How does a small protein grip a surface made of charged side chains, exposed backbone and only a little hydrophobic area? That was the problem posed by a bacterial four helix bundle protein, at a site where the two ends of its chain lay together.

The target sequence was: MSERINSFRDLKVYAEACCLDLEVFRLSKAFPKEELYSLTDQVRRSSRSIGANLAEAWAKRRYPAHFVSKLTDSDGELQETRHWLGRAQAYGYLTPGQMTALEKQCDQIGGKLGRMIQNPEGFV

Our 68-residue minibinder began as: MDELIKRLFAEYIDFTESQKAYFRRRLARAKERLGGKPFDTEAALRKAVLQFLVALSLIDPEDAEDAQ

The two are predicted to dock like this:
């Protein structure tokens, strides 16, 4: 931890977002092919957008209102991801154990996003 | 006090001057809220620095507990 944070890639929340979207990609390979252009497409898009919005937030961090706006967009994509994962579980595409692990990942990301939104001055 | 803060920051992360200024503002607000005397010791200030790292999502809350 002795190094300066110089890139959005140095953020723990970014690494966690990438881990989540990779897990979504991996698990969704087993989803029914009927879902490919519906639920699967949606959850892959939303989970990948979490990290994309974080990268954008970082670029805009000197403007706190823009930083918070992009972080709330990232949080919105996280909630959409939770929604699609919940439907995947409801339709039998995810086991309860898989869903529990995914929700834990979502909770970690959400906690960090929330703290960053409340502390935008710390990133200027 | 300022030198102690600098030492503690260097121990954990290389903060920018803006981040250090923000930490000092947070500390001042906390002192006002708590009646003026918290953070008199190195241990109390270290705890404040760790909570600042948590607030910026640079470490997990669990890591701050373990580091104390």
């Amino acid at each position: 931890m002795s190094e300066r944070i110089n890139s959005f890639r140095d953020l723990k929340v970014y690494a966690e977002a990438c881990c989540l979207d990779l897990e979504v990609f991996r698990l969704s390979k087993a989803f029914p092919k009927e879902e490919l252009y519906s639920l699967t497409d949606q959850v892959r898009r939303s989970s990948r957008s979490i990290g994309a919005n974080l990268a954008e937030a970082w670029a805009k961090r000197r403007y706190p209102a823009h930083f918070v706006s992009k972080l709330t967009d990232s949080d919105g994509e996280l909630q959409e991801t939770r929604h699609w994962l919940g439907r995947a579980q409801a339709y039998g595409y995810l086991t309860p154990g898989q869903m529990t692990a995914l929700e834990k990942q979502c909770d970690q990301i959400g906690g960090k996003l929330g703290r960053m939104i409340q502390n935008p001055e710390g990133f200027v | 006090m300022d030198e102690l803060i600098k030492r503690l920051f260097a121990e954990y992360i290389d903060f920018t001057e803006s981040q250090k200024a923000y930490f000092r503002r947070r500390l001042a607000r906390a002192k006002e809220r708590l009646g003026g005397k918290p953070f008199d010791t190195e241990a109390a200030l270290r705890k404040a620095v760790l909570q600042f790292l948590v607030a910026l999502s640079l470490i997990d809350p669990e890591d701050a507990e373990d580091a104390q």

Every structure and outcome here came from computer prediction, and none was confirmed by experiment.

At the start, binder residues I13, D14 and L58 met the target's N-terminal R4 and I5. The binder's second and third helices faced target residues R115 to F123, while its D60 and D63 paired with target lysines. Each variant was compared with the best design so far, which I'll call the template.

With I to W at position 59, the binder's engagement with the target was predicted to be severely impaired. In its loop, I59 had only grazed target K12, yet with tryptophan no reliable binding mode emerged. Perhaps the large indole did not fit there.

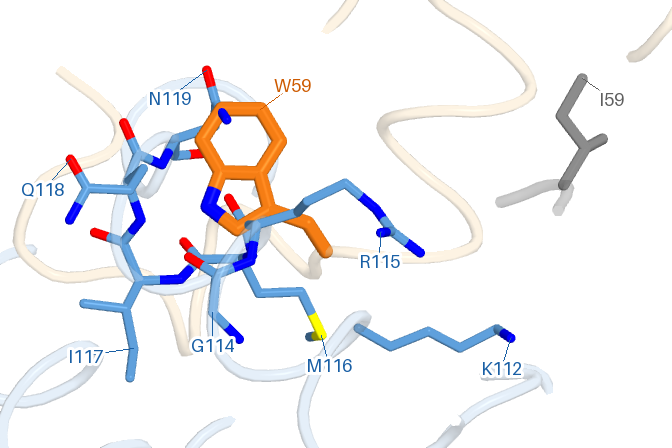
I to W at position 59, laid onto the template's pose, with the old side chain gray, the new one orange and target residues, including K112, R115 and M116, blue. Each close-up shows one of several predicted models, with close polar atoms joined by dashes; only those that persist from model to model count as bonds in the text.

The binder bearing L to Q at position 56 fell far short of the template in the prediction. L56, on the third helix, had rested against target G122 and F123, whereas the glutamine variant could not be placed with confidence. An amide probably suited that nonpolar patch poorly.

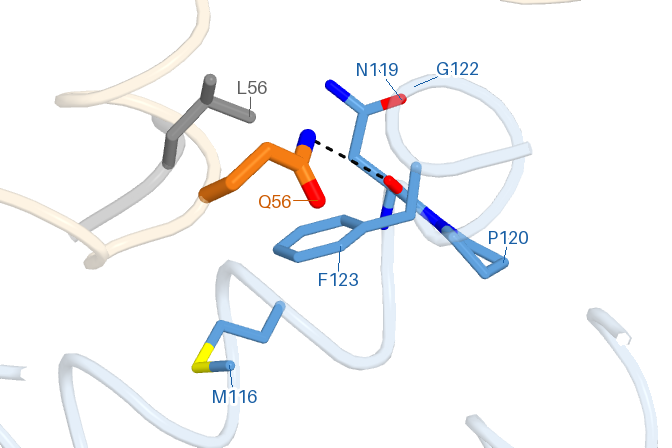
L to Q at position 56, with target M116, N119, G122 and F123.

The mutant with R to H at position 25 was expected to bind far less avidly than the template. From the second helix, R25 had formed a salt bridge with target E121. Histidine, shorter and mostly neutral, presumably could not replace it, and the complex became uncertain.

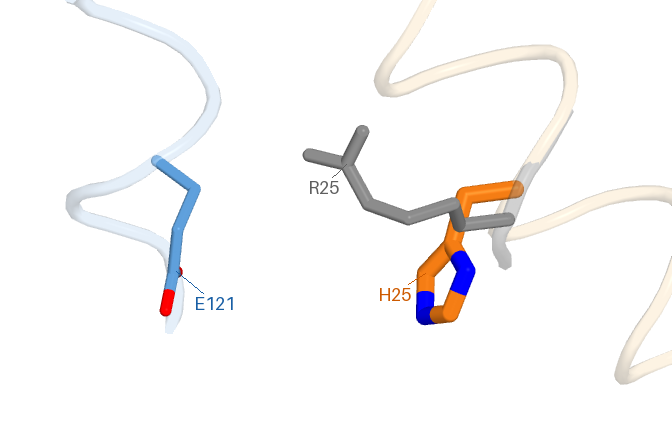
R to H at position 25, with target E121.

For Y to F at position 22, the computed verdict was strongly unfavorable. Y22, also on the second helix, had hydrogen-bonded to target N119 and lain against N119, E121 and G122. Removing just the hydroxyl left no dependable pose, suggesting that the hydrogen bond mattered.

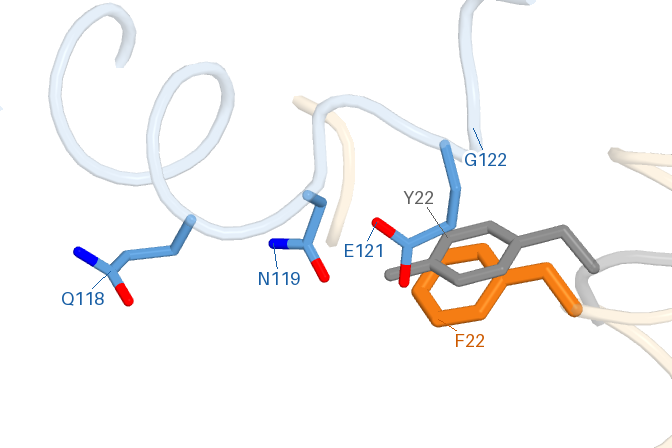
Y to F at position 22, with target Q118, N119, E121 and G122.

When the binder took on T to Y at position 16, its modelled engagement was greatly weakened. This loop threonine had merely brushed target R4, and the variant found no convincing placement. So light a contact did not explain the loss.

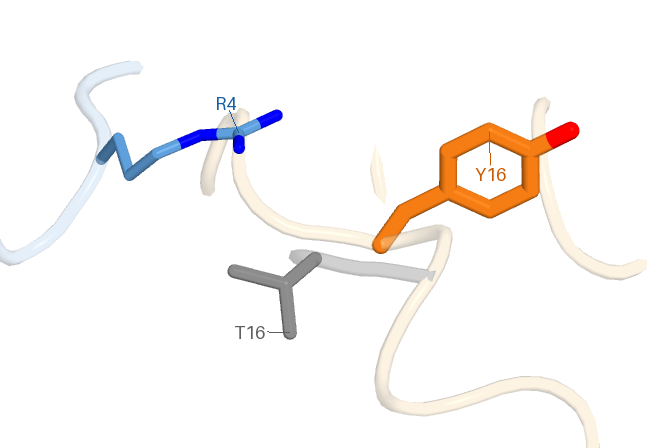
T to Y at position 16, laid onto the template's pose, with target R4.

The variant carrying Y to Q at position 22 was predicted to underperform the template badly. Tyrosine's contacts with target N119, E121 and G122 gave way to an unresolved interface. Glutamine can hydrogen-bond, so I would infer that the ring's reach and flat surface counted too.

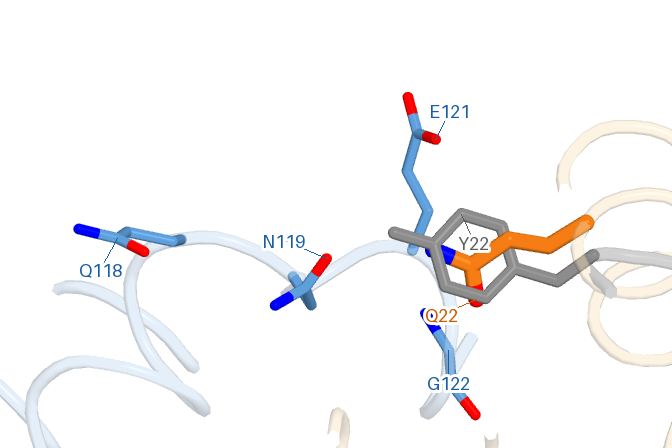
Y to Q at position 22, with target Q118, N119, E121 and G122.

With L to D at position 56, the mutant was expected to bind much less tightly than the template. Leucine's fit against target G122 and F123 was replaced by no trustworthy arrangement, plausibly because burying a carboxylate means stripping away its water.

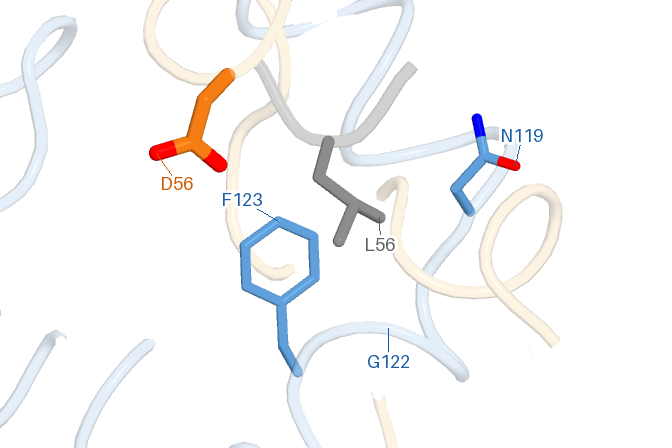
L to D at position 56, laid onto the template's pose, with target N119, G122 and F123.

For R to N at position 25, the predicted binding verdict was unfavorable. The drop was milder than with histidine, though the pose was again doubtful. Short, neutral asparagine likewise had no way to reproduce arginine's salt bridge with target E121.

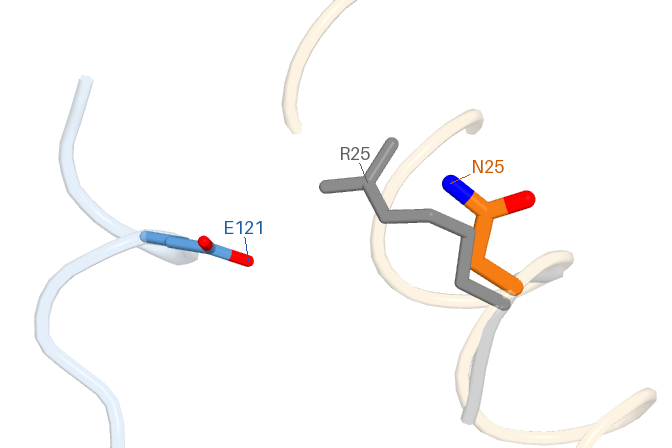
R to N at position 25, with target E121.

Once the binder took on L to I at position 56, its computed engagement fell sharply. Isoleucine is just as greasy, yet it gave no credible complex. Apparently target G122 and F123, or the binder's own helix, favored leucine's shape over a side chain branched next to the backbone.

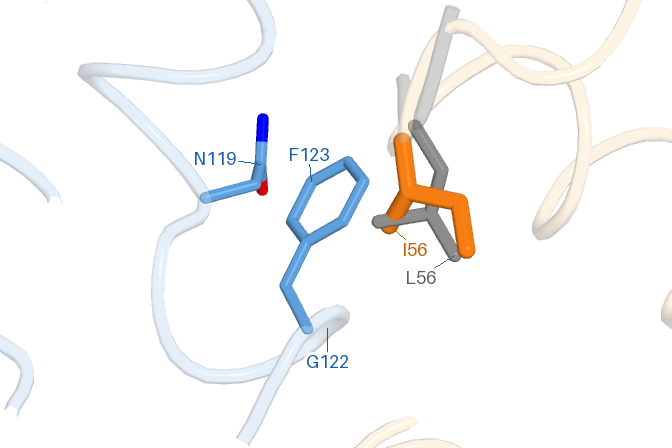
L to I at position 56, with target N119, G122 and F123.

The binder bearing K to E at position 31 outperformed the template in the prediction and took its place. Neither residue at this second-helix position kept steady contact with the target. Elsewhere, the backbone of binder F15 gained a hydrogen bond to target R4, while binder D63 lost its salt bridge with target K12. The charge reversal presumably acted indirectly.

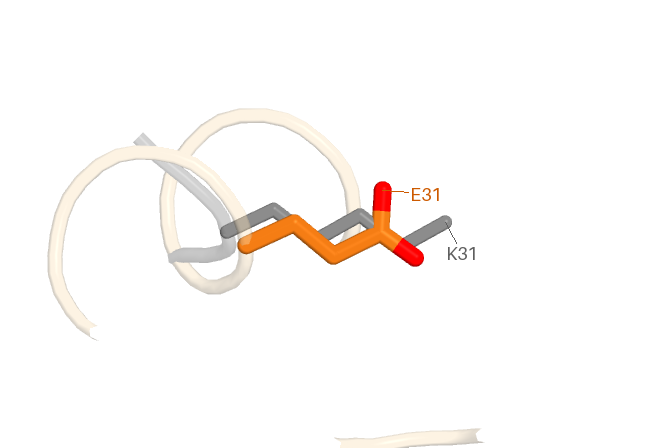
K to E at position 31, with no target residue near enough to draw.

The mutant with P to E at position 61 was expected to bind less avidly than this new template. On the fourth helix, proline had skimmed target R115, and glutamate made no lasting contact. Binder S57 gained a hydrogen bond to target R115 and binder D63 regained target K12, but binder F15 lost its bond to target R4, which may have mattered more.

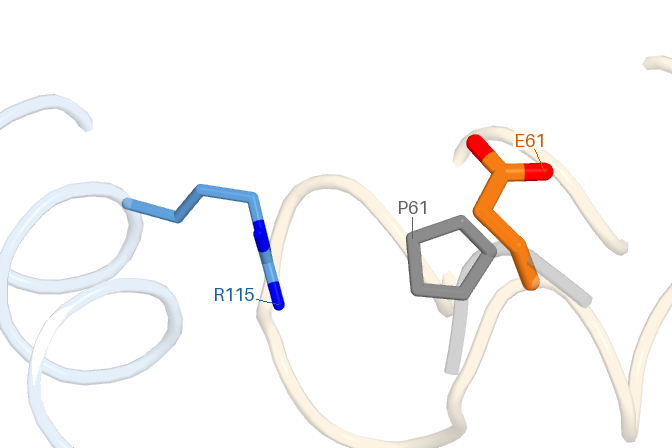
P to E at position 61, with target R115.

For A to V at position 55, the modelled verdict was heavily unfavorable. The backbone of A55, in the third helix, had hydrogen-bonded to target N119, whereas valine only grazed R115 and N119. Despite new contacts elsewhere, the binder's backbone at A10, D14 and F15 lost its bonds to target S2 and R4. The branched side chain may have nudged the interface out of register.

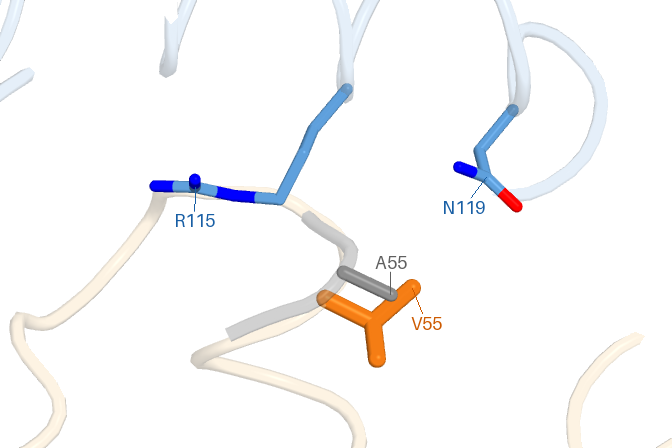
A to V at position 55, with target R115 and N119.

When the binder took on I to F at position 13, its predicted engagement was enhanced. In the template, this loop isoleucine only brushed target S2 and E3, but phenylalanine lay against E3, R4 and I5. Binder Y22, V54 and L58 also gained packing against target N119, R115 and I5, respectively. The broad ring seemed to seat the whole binder better, and this variant, still carrying E31, became the template.

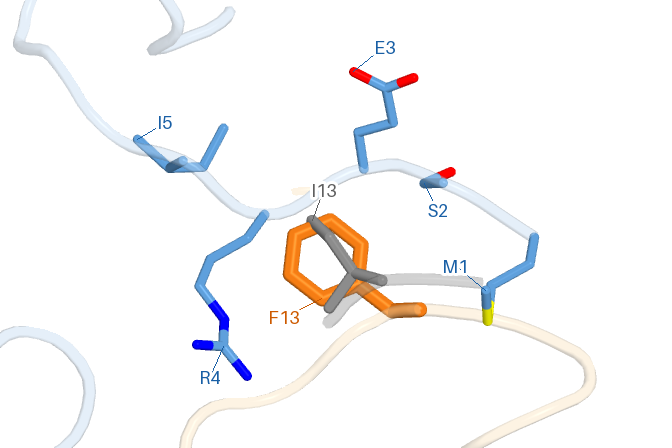
I to F at position 13, with target M1 through I5.

The variant bearing Y to H at position 22 was computed to trail the template by a wide margin. Histidine stayed against target E121 but gave up N119 and G122. Binder R25 lost its salt bridge, and binder F15 and T16 lost contacts with target R4. The smaller ring probably could not reach as far as tyrosine's hydroxyl.

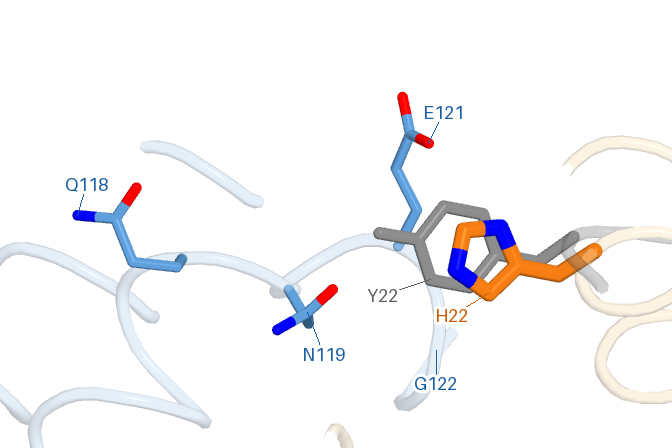
Y to H at position 22, with target Q118, N119, E121 and G122.

The mutant with F to L at position 13 was expected to bind far more weakly than the template. Where phenylalanine had covered target E3 to I5, leucine scarcely reached R4 and I5. The pose shifted, and although new hydrogen bonds formed, binder D14 and F15 lost their backbone bonds to target R4. Hydrophobicity alone seemed insufficient here.

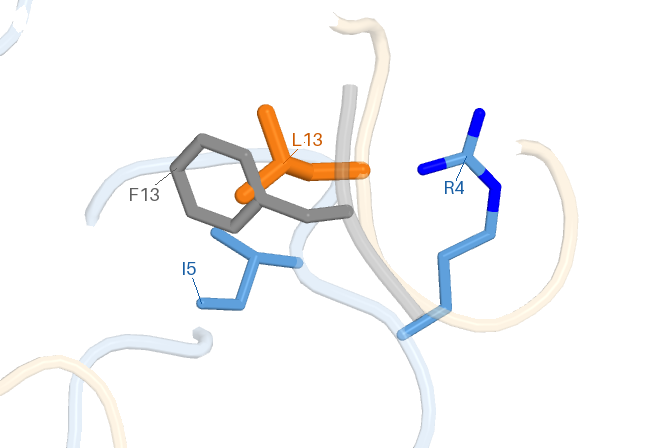
F to L at position 13, the old binder laid onto the new pose, with target R4 and I5.

For A to I at position 10, the predicted verdict was very unfavorable. A10, in the first helix, had no steady target contact in this template, yet isoleucine left the binding mode uncertain. Crowding was possible, but the contacts offered no explanation.

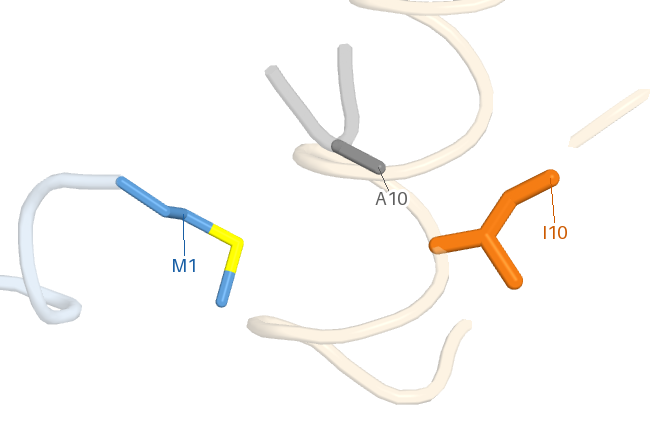
A to I at position 10, laid onto the template's pose, with target M1.

With A to N at position 55, the binder's engagement was predicted to be impaired. The backbone hydrogen bond to target N119 survived, and binder L56 even gained packing there, so the contacts did not account for the decline. Together with valine, the result suggested a preference for a small side chain.

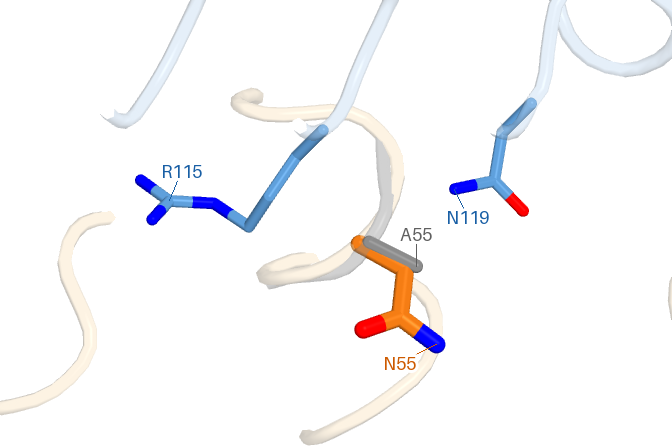
A to N at position 55, with target R115 and N119.

The binder bearing K to L at position 20 underperformed the template in the computation. Neither side chain at this second-helix position held on to the target. Binder L56 and S57 gained contacts with target N119 and R115, but binder F13, D14 and F15 each lost one with target R4, apparently a poor trade.

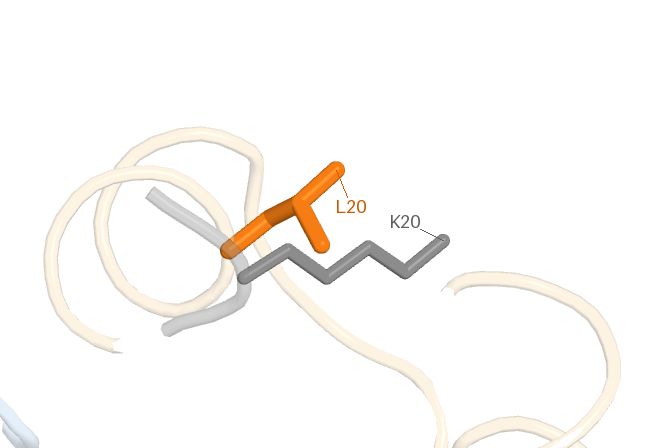
K to L at position 20, with no target residue near enough to draw.

The best design overall therefore combined K to E at position 31 with I to F at position 13. It was predicted to bind far better than the starting design, through a confidently modelled interface.

Its sequence was: MDELIKRLFAEYFDFTESQKAYFRRRLARAEERLGGKPFDTEAALRKAVLQFLVALSLIDPEDAEDAQ

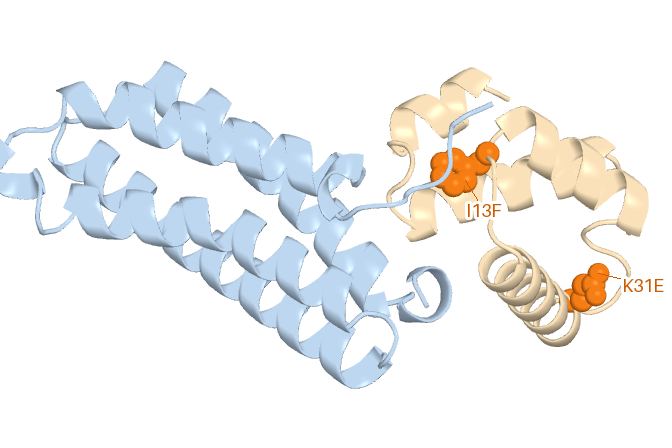
The whole final complex, with the target pale blue, the binder pale orange and the mutated side chains F13 and E31 as orange spheres.

So what did this target want from a binder? At its N-terminus, the predictions favored an aromatic ring at binder position 13, spread across target E3, R4 and I5, with D14 forming a salt bridge to R4 and the loop backbone hydrogen-bonding to it. At its C-terminus, they favored tyrosine at binder position 22, both ring and hydroxyl, against target N119; arginine at 25 for target E121; and leucine at 56 on target G122 and F123. Alanine was preferred at binder position 55, as was glutamate over lysine at 31, away from the interface.

The predictions argued against added bulk at binder positions 10, 16, 55 and 59, against polar or differently branched replacements for L56, and against shorter, neutral ones for R25. They also disfavored mutations that picked up contacts elsewhere while loosening the binder loop's hold on target R4.